Substitutions in a minibinder for a Streptomyces anti-sigma factor antagonist

The target is an anti-sigma factor antagonist from an unclassified Streptomyces.

Target sequence: MPDPFHTSVTTDPGGDAVLTVSGELDIVTGEELRSRLRTALDRSHTVLLDLSGVTFLDCSGLRVLLWARRQAAAEDVRLLLHAPSPAVDKILRATRLETAFTLCAPSPATAHPLLPASG

Starting binder: DDELSLEEFLRFFGRSRKIRAGFSPRSLRTEEGRREFAKAVKKATGFDENDPDYDEILEILVRLIRRAVA

Predicted structure:
Amino acid sequence: MPDPFHTSVTTDPGGDAVLTVSGELDIVTGEELRSRLRTALDRSHTVLLDLSGVTFLDCSGLRVLLWARRQAAAEDVRLLLHAPSPAVDKILRATRLETAFTLCAPSPATAHPLLPASG
Amino acid sequence: DDELSLEEFLRFFGRSRKIRAGFSPRSLRTEEGRREFAKAVKKATGFDENDPDYDEILEILVRLIRRAVA
């Protein structure tokens, strides 16, 4: 049973935006995400993209993320990916794009290296 | 796991959650097959050379399918 696609945007007065995405990212929902990202990137100095609720990511969805990276660089906006879901994480690992994006720390403490096993 | 199975790749490649493979993975070892694959990607997604990320994305897709069928 697919989860409904949903996006929400929270903008703070300091120029940061948090865009939260849930459900499946495909050619149809990717178009909606692109529209939301364009607005956030135009209005913000930092855009945090929360991908924790994404249950499926296809090539169209990945293209939107890569477009957002390029757009952010062109507009001098900081784009951060937050808490990629297991579905997103697998795609980023398989495509070798983990380092192509700046990851926001998923834990409350640190990101050195993300979630090390050592004590 | 840094690899997608063939089924996972076909789901990733296509427009819907249920993907139909309309191409031969074997042909991806030839330049002609890679061109046919690029045409299939354009048909399925609208993705083509006008995208500034075209070369990067196409190389990613070719690598994914080759690993999935290896």
């Amino acid at each position: 049973m697919p989860d409904p696609f949903h996006t929400s945007v929270t903008t703070d007065p300091g120029g940061d935006a948090v865009l939260t995405v849930s459900g499946e990212l495909d050619i149809v929902t990717g178009e909606e995400l692109r529209s939301r990202l364009r607005t956030a990137l135009d209005r913000s100095h930092t855009v945090l993209l929360d991908l924790s609720g994404v249950t499926f990511l296809d090539c169209s969805g990945l293209r939107v993320l890569l477009w957002a990276r390029r757009q952010a660089a062109a507009e001098d906006v900081r784009l951060l990916l937050h808490a990629p879901s297991p579905a997103v994480d697998k795609i980023l690992r398989a495509t070798r794009l983990e380092t192509a994006f700046t990851l926001c720390a998923p834990s409350p403490a640190t990101a050195h290296p993300l979630l090390p096993a050592s004590g | 796991d840094d690899e997608l199975s063939l089924e996972e790749f076909l789901r990733f490649f296509g427009r819907s959650r249920k993907i139909r493979a309309g191409f031969s993975p074997r042909s991806l070892r030839t330049e002609e097959g890679r061109r046919e694959f690029a045409k299939a990607v354009k048909k399925a997604t609208g993705f083509d050379e006008n995208d500034p990320d075209y070369d990067e994305i196409l190389e990613i897709l070719v690598r994914l399918i080759r690993r999935a069928v290896a």

Every structure and binding change here is a computational prediction, and none is confirmed by measurement.

1. Q: Is R26E+T45S+F47I a stronger or weaker binder than the starting design? A: Weaker, by prediction. Binder Ser45, in helix 4, gains a backbone hydrogen bond to target Arg63, and Ile47 rests against that arginine as phenylalanine did. Binder position 26 has no lasting target contact either way. The contacts don't explain the loss, and the starting design remains the incumbent.

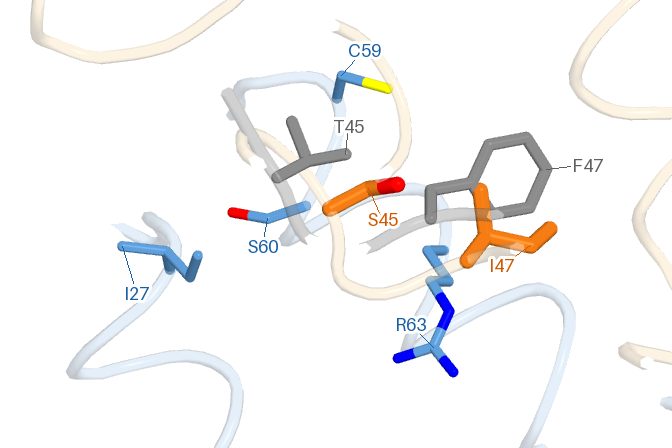
T45S and F47I near target Ile27, Cys59, Ser60 and Arg63, with old side chains gray, new ones orange and target residues blue. In every panel, a dashed line is a polar contact in that particular model; the text follows the consensus of the predictions, so the two can differ.

2. Q: R11Y: keep or toss? A: Toss; predicted binding worsens sharply. Binder Arg11, in helix 1, lies against target Phe56. Tyrosine might seem a natural partner for that ring, but the variant has no reliably modelled placement, so the cause is unclear.

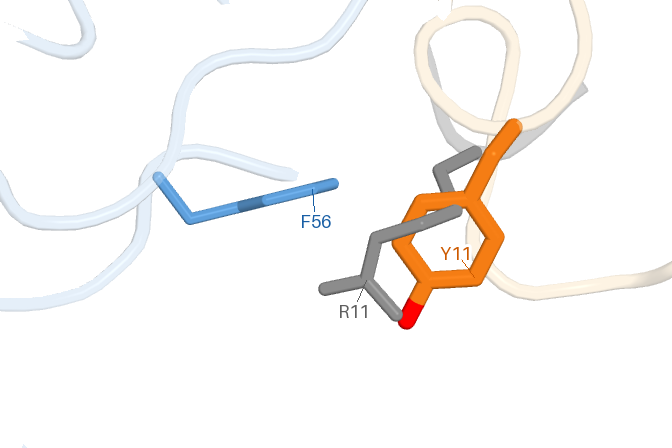
R11Y beside target Phe56.

3. Q: Does I60V bind less well than the incumbent? A: Yes, far less well in the prediction. Binder Ile60, in helix 5, nestles against target Thr95 and Leu97. Valine is one carbon smaller and may underfill that spot, though this complex is too uncertain to show it.

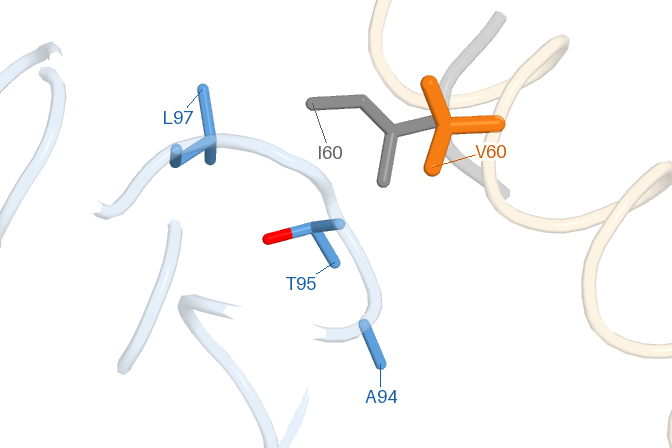
I60V with target Ala94, Thr95 and Leu97.

4. Q: Should we worry about what L64V does to binding? A: Yes, binding is predicted to worsen. Further along helix 5, binder Leu64 covers target Ala94, while valine meets target Thr95 instead. Its shorter reach and poorer fit to helices may be responsible.

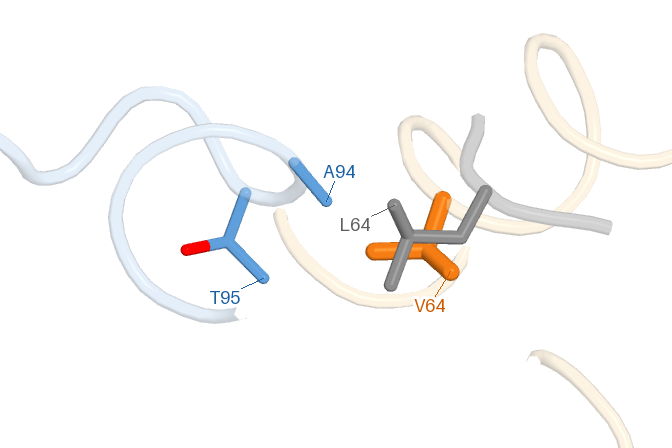
L64V next to target Ala94 and Thr95.

5. Q: Is T45S+E56F+R63D bad news for binding? A: Yes, computed binding suffers. Binder Ser45 adds contacts with target Cys59, Ser60 and Arg63. Binder Phe56 trades a salt bridge to target Arg69 for packing against target Leu66 and Leu97. Binder Asp63 pairs with target Arg96, replacing a like-charge encounter, but lacks the old arginine's hydrogen bonds to the backbone of target Ala94 and Thr95. The lost polar links may outweigh the gains.

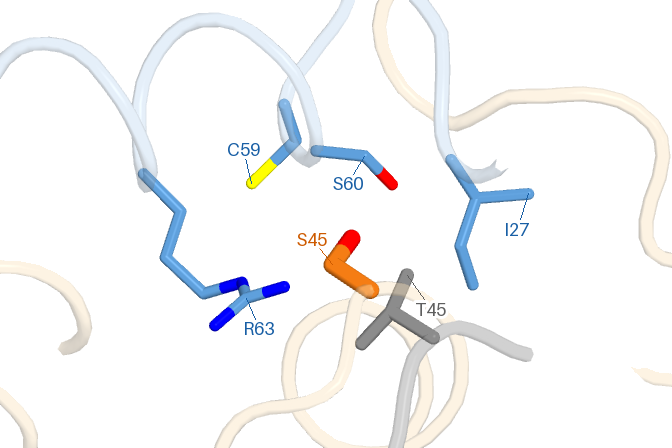
T45S among target Ile27, Cys59, Ser60 and Arg63.

6. Q: Does F12Y+K42L+I57L strengthen, weaken or preserve binding? A: It strengthens it, by this estimate. Binder Tyr12 leaves target Asp58, Cys59 and Leu62 for Phe56 and Lys90, keeping Ile91, and binder Phe13 moves onto target Asp58, Cys59 and Ile91. Binder Leu42 reaches target Cys59, where lysine had no stable contact, and binder Leu57 exchanges target Arg63 for Leu62, keeping Leu66. Broader nonpolar coverage may help, though no substitution can take sole credit. This variant becomes the incumbent.

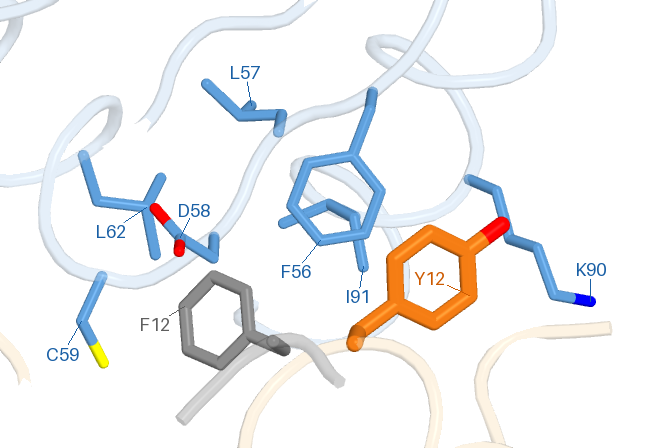
F12Y with target Phe56, Asp58, Cys59, Leu62, Lys90 and Ile91.

7. Q: Is D2M stronger or weaker than the incumbent? A: Neither; it is predicted to be about on par. Near the binder's N-terminus, Asp2's salt bridge to target Arg93 gives way to methionine packing against target Arg93 and Ala94. The exchange seems even, and Asp2 stays.

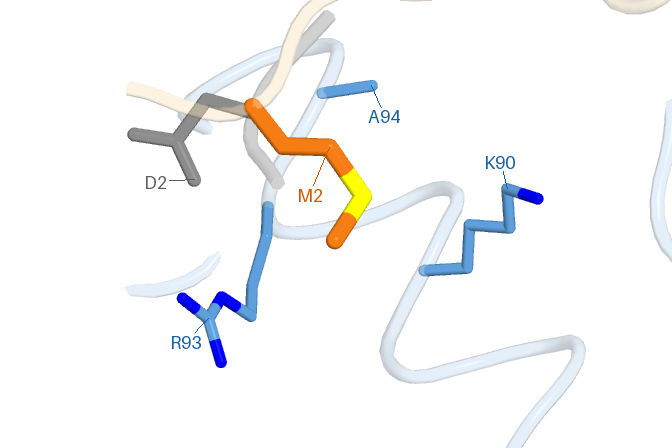
D2M near target Lys90, Arg93 and Ala94.

8. Q: R11Y+R15V+T45N: keep or toss? A: Toss; modelled binding worsens. Binder Tyr11 settles on target Phe56, which the incumbent's arginine only grazes. But binder Val15 loses Arg15's salt bridge to target Glu24 and its contact with target Phe56, while binder Asn45 drops threonine's backbone hydrogen bond to target Ser60. Either loss could matter.

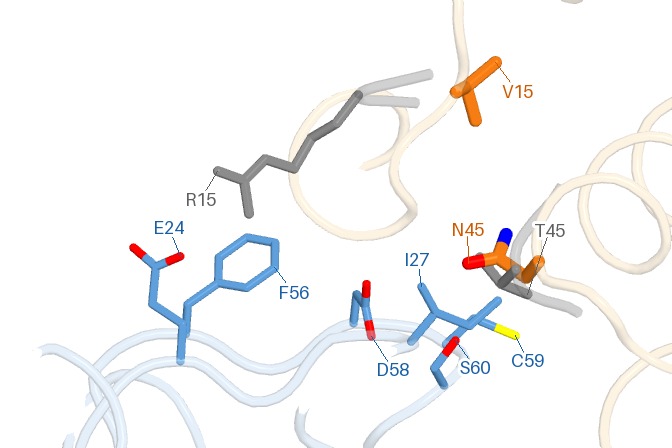
T45N and R15V with target Glu24, Phe56, Asp58, Cys59 and Ser60.

9. Q: Does T45N+I60G+R67W bind less well than the incumbent? A: Yes, much less well, as computed. Binder Asn45 again lacks the bond to target Ser60, and binder Trp67 finds target Ala94. Binder Gly60 scarcely reaches target Thr95 and loses Leu97. Given I60V, removing this side chain is a likely culprit, especially as glycine also destabilizes helices.

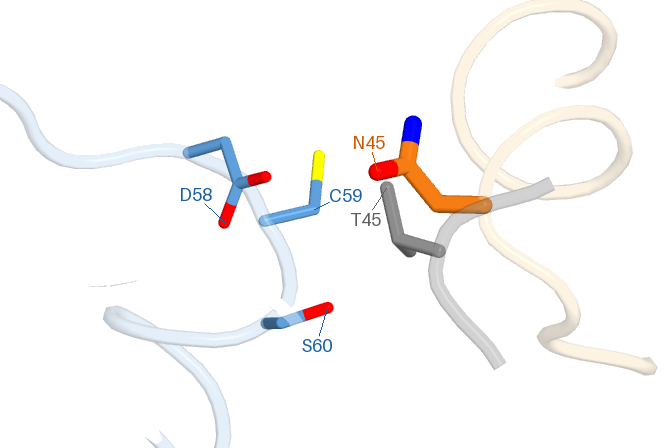
T45N beside target Asp58, Cys59 and Ser60.

10. Q: Is L42Y+I60F+R67L cause for concern? A: Yes, binding is predicted to fall steeply. Binder Tyr42 only brushes target Cys59, and binder Leu67 meets target Ala94. Binder Phe60 retains target Thr95 and Leu97 and adds Leu66, but binder Leu4 and Tyr12 lose target Ala94 and Lys90, respectively. The ring may be too bulky, though it isn't tested alone.

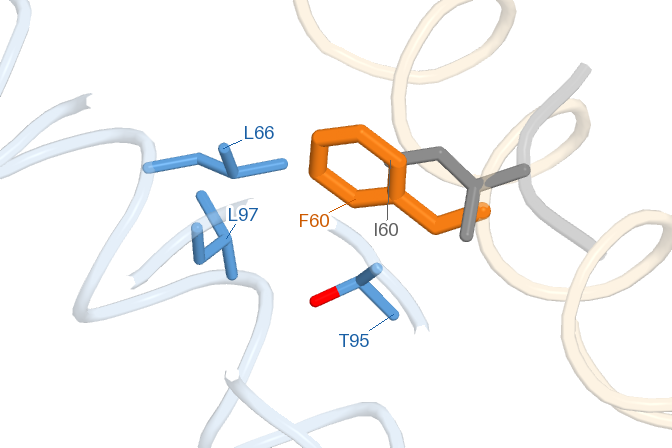
I60F against target Leu66, Thr95 and Leu97.

11. Q: Is V41Y bad news for binding? A: Yes, predicted binding suffers. In helix 4, tyrosine leans on target Cys59, which valine hardly reaches. Binder Thr45 loses that cysteine and binder Tyr12 loses target Lys90, suggesting that the larger side chain displaces existing contacts.

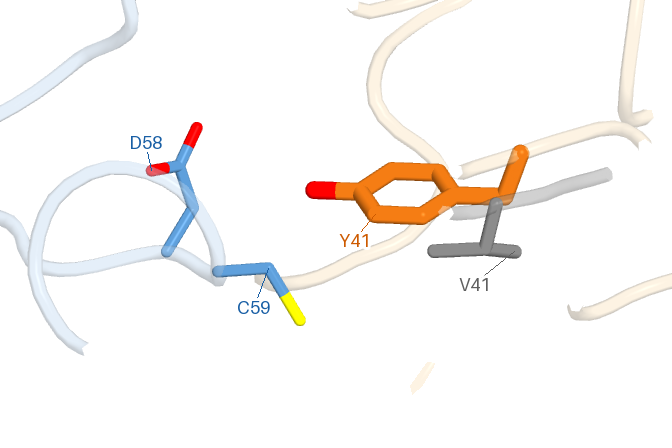
V41Y near target Asp58 and Cys59.

12. Q: Does R11Y strengthen, weaken or preserve the current incumbent's binding? A: It strengthens it, by this estimate, and is carried forward. Binder Tyr11 turns a glancing contact with target Phe56 into real packing, and binder Glu8 now lies against target Lys90. The same substitution fared very poorly in variant 2, so its value apparently depends on F12Y+K42L+I57L, perhaps through the rearranged contacts of helix 1.

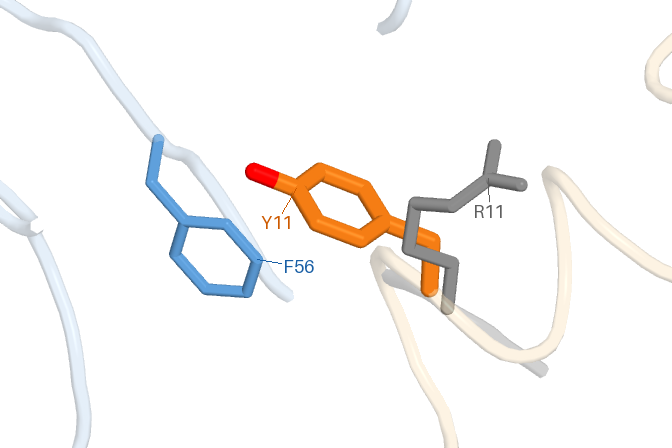
R11Y beside target Phe56.

13. Q: Is F13K+T45Y+L61S stronger or weaker than the incumbent? A: Far weaker, by prediction. Binder Lys13 forms a salt bridge with target Glu24 but abandons target Asp58, Cys59 and Ile91. Binder Ser61 loses leucine's hold on target Cys59, and binder Tyr45 packs against target Cys59 and Ser60 without the hydrogen bond. Polar side chains probably serve this largely nonpolar patch poorly.

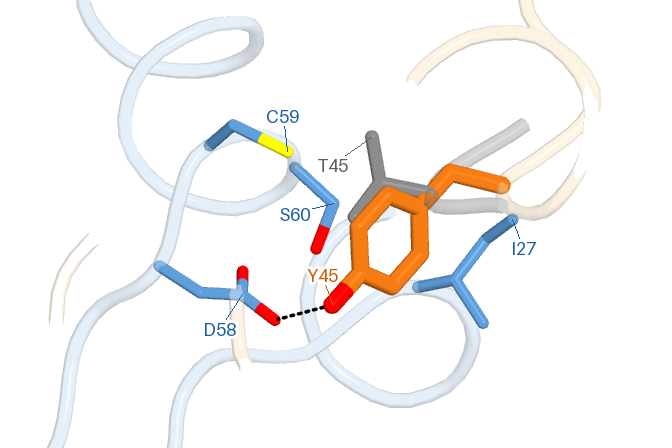
T45Y with target Ile27, Asp58, Cys59 and Ser60.

14. Q: E7S+S24T+F37Y: keep or toss? A: Toss; computed binding worsens. These binder positions, in helix 1, a loop and helix 4, make no persistent target contact before or after. The interface offers no explanation, though an effect on the binder's fold is possible.

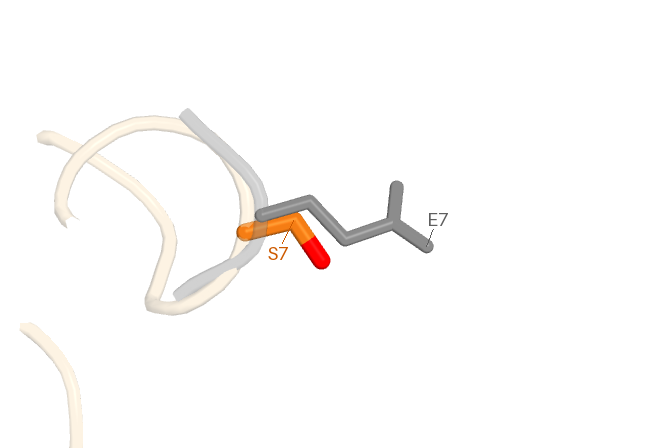
E7S, with no target residue close enough to draw.

15. Q: Does T45R bind less well than the incumbent? A: Yes, less well in the model. Binder Arg45 gains a salt bridge to target Asp58 but gives up packing on target Cys59 and the bond to Ser60. Neighboring binder Gly46 loses its backbone hydrogen bond to target Arg63. A long side chain seems to disrupt this close approach.

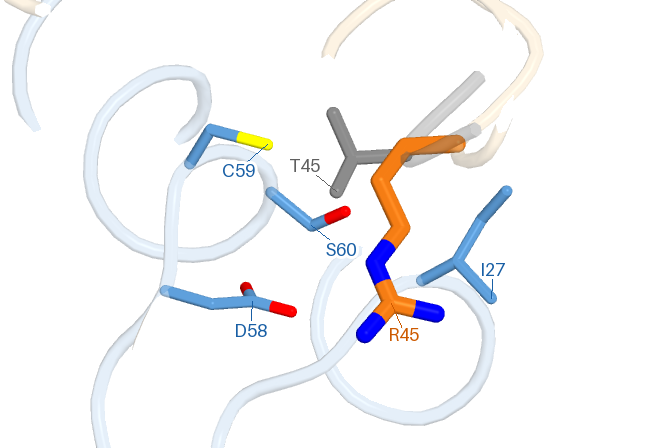
T45R near target Ile27, Asp58, Cys59 and Ser60.

16. Q: Should we worry about S5T+T45S+F47I? A: No, it is predicted to enhance binding and becomes the incumbent. Binder Thr5 stays off the target, Ser45 preserves the bond to target Ser60, and Ile47 retains target Cys59 and Arg63. Binder Phe13 gains target Leu62, while binder Asp51 and Leu57 pack against target Arg63. Smaller side chains may allow a closer fit. Yet T45S+F47I also appeared in the weaker variant 1, so the background or accompanying substitution seems to matter.

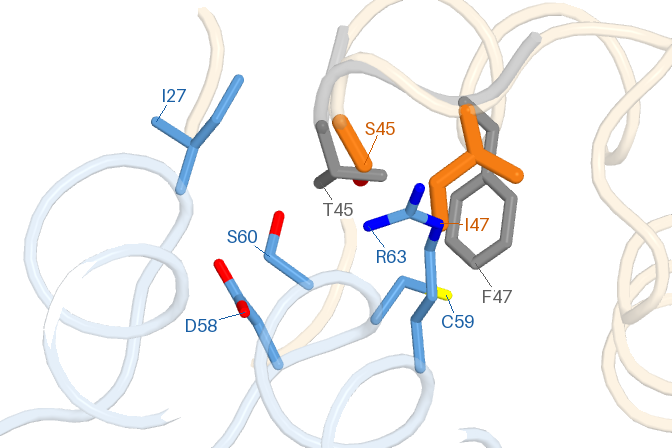
T45S and F47I with target Ile27, Asp58, Cys59, Ser60 and Arg63.

17. Q: Is L4F+Y12I+F13Y bad news for binding? A: Yes, predicted binding suffers badly. Binder Phe4 loses target Ala94, Ile12 loses target Lys90 and Ile91, and Tyr13 loses target Leu62 and Ile91. The binder's links to target Glu24 and Ser60 also vanish, as does Tyr11's packing on target Phe56. Uncovering target Ile91 may contribute, but the disruption is widespread.

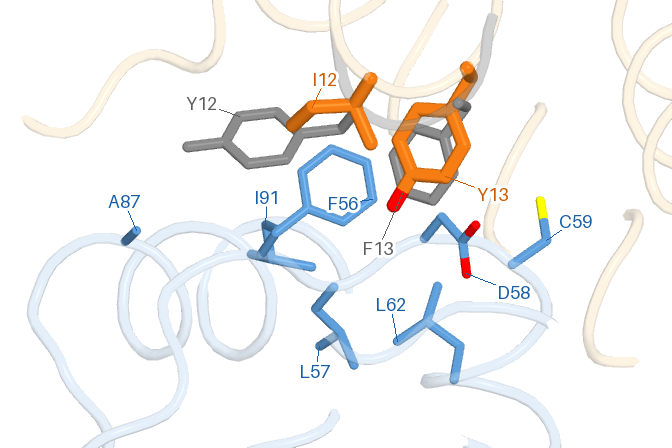
F13Y and Y12I among target Phe56, Asp58, Cys59, Leu62 and Ile91.

18. Q: Does F13M strengthen, weaken or preserve binding? A: It roughly preserves it, by this estimate. Binder Met13 keeps target Asp58, Cys59 and Ile91, though not Leu62. A flexible nonpolar chain apparently can stand in for the ring, but the incumbent retains Phe13.

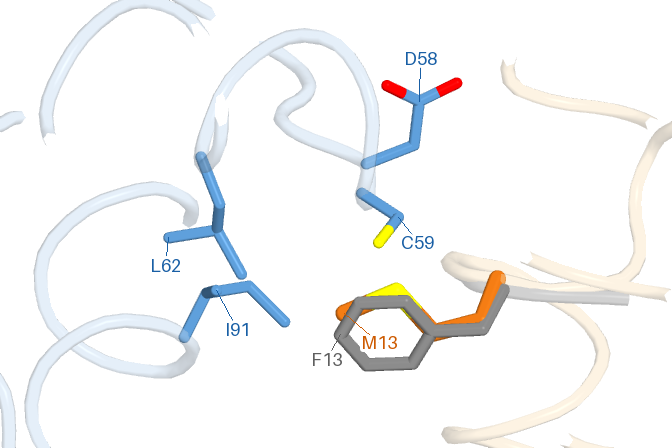
F13M with target Asp58, Cys59, Leu62 and Ile91.

19. Q: Is Y11A stronger or weaker than the incumbent? A: Weaker, by prediction. Binder Ala11 can only skim target Phe56, supporting the idea that the tyrosine ring provides useful packing in this background.

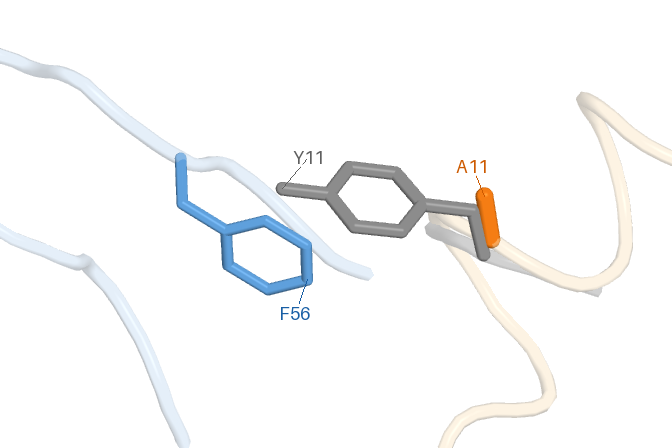
Y11A beside target Phe56.

The best design is variant 16, carrying S5T+R11Y+F12Y+K42L+T45S+F47I+I57L. Its modelled interface is confident, and it is predicted to bind far better than the starting design.

Final binder: DDELTLEEFLYYFGRSRKIRAGFSPRSLRTEEGRREFAKAVLKASGIDENDPDYDELLEILVRLIRRAVA

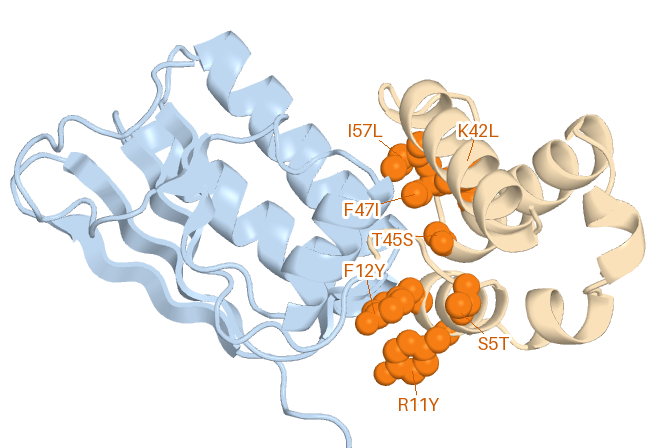
The final complex, with the target pale blue, the binder pale orange and side chains that differ from the start as orange spheres.

The predictions favor broad nonpolar coverage of this target. In binder helix 1, that means tyrosines at 11 and 12 against target Phe56, with Tyr11 helping only once F12Y+K42L+I57L is present, and phenylalanine or methionine at 13 over target Cys59 and Ile91. In helix 5, they favor Ile60 against target Thr95 and Leu97, and Leu64 over target Ala94, with leucines at 57 and 61 covering target Leu66 and Cys59. Binder position 45 seems best kept small, as serine or threonine hydrogen bonding to target Ser60.

Around that core, the favored design pairs binder Glu8, Arg15, Asp51, Asp53 and Glu56 with target Lys90, Glu24, Arg63, Arg70 and Arg69, respectively, while binder Arg63 bonds to the backbone of target Ala94 and Thr95. Most of these links are not tested individually. The predictions argue against shrinking binder positions 11, 60 or 64, adding bulk at 41, 45 or probably 60, and giving up core packing for a new salt bridge.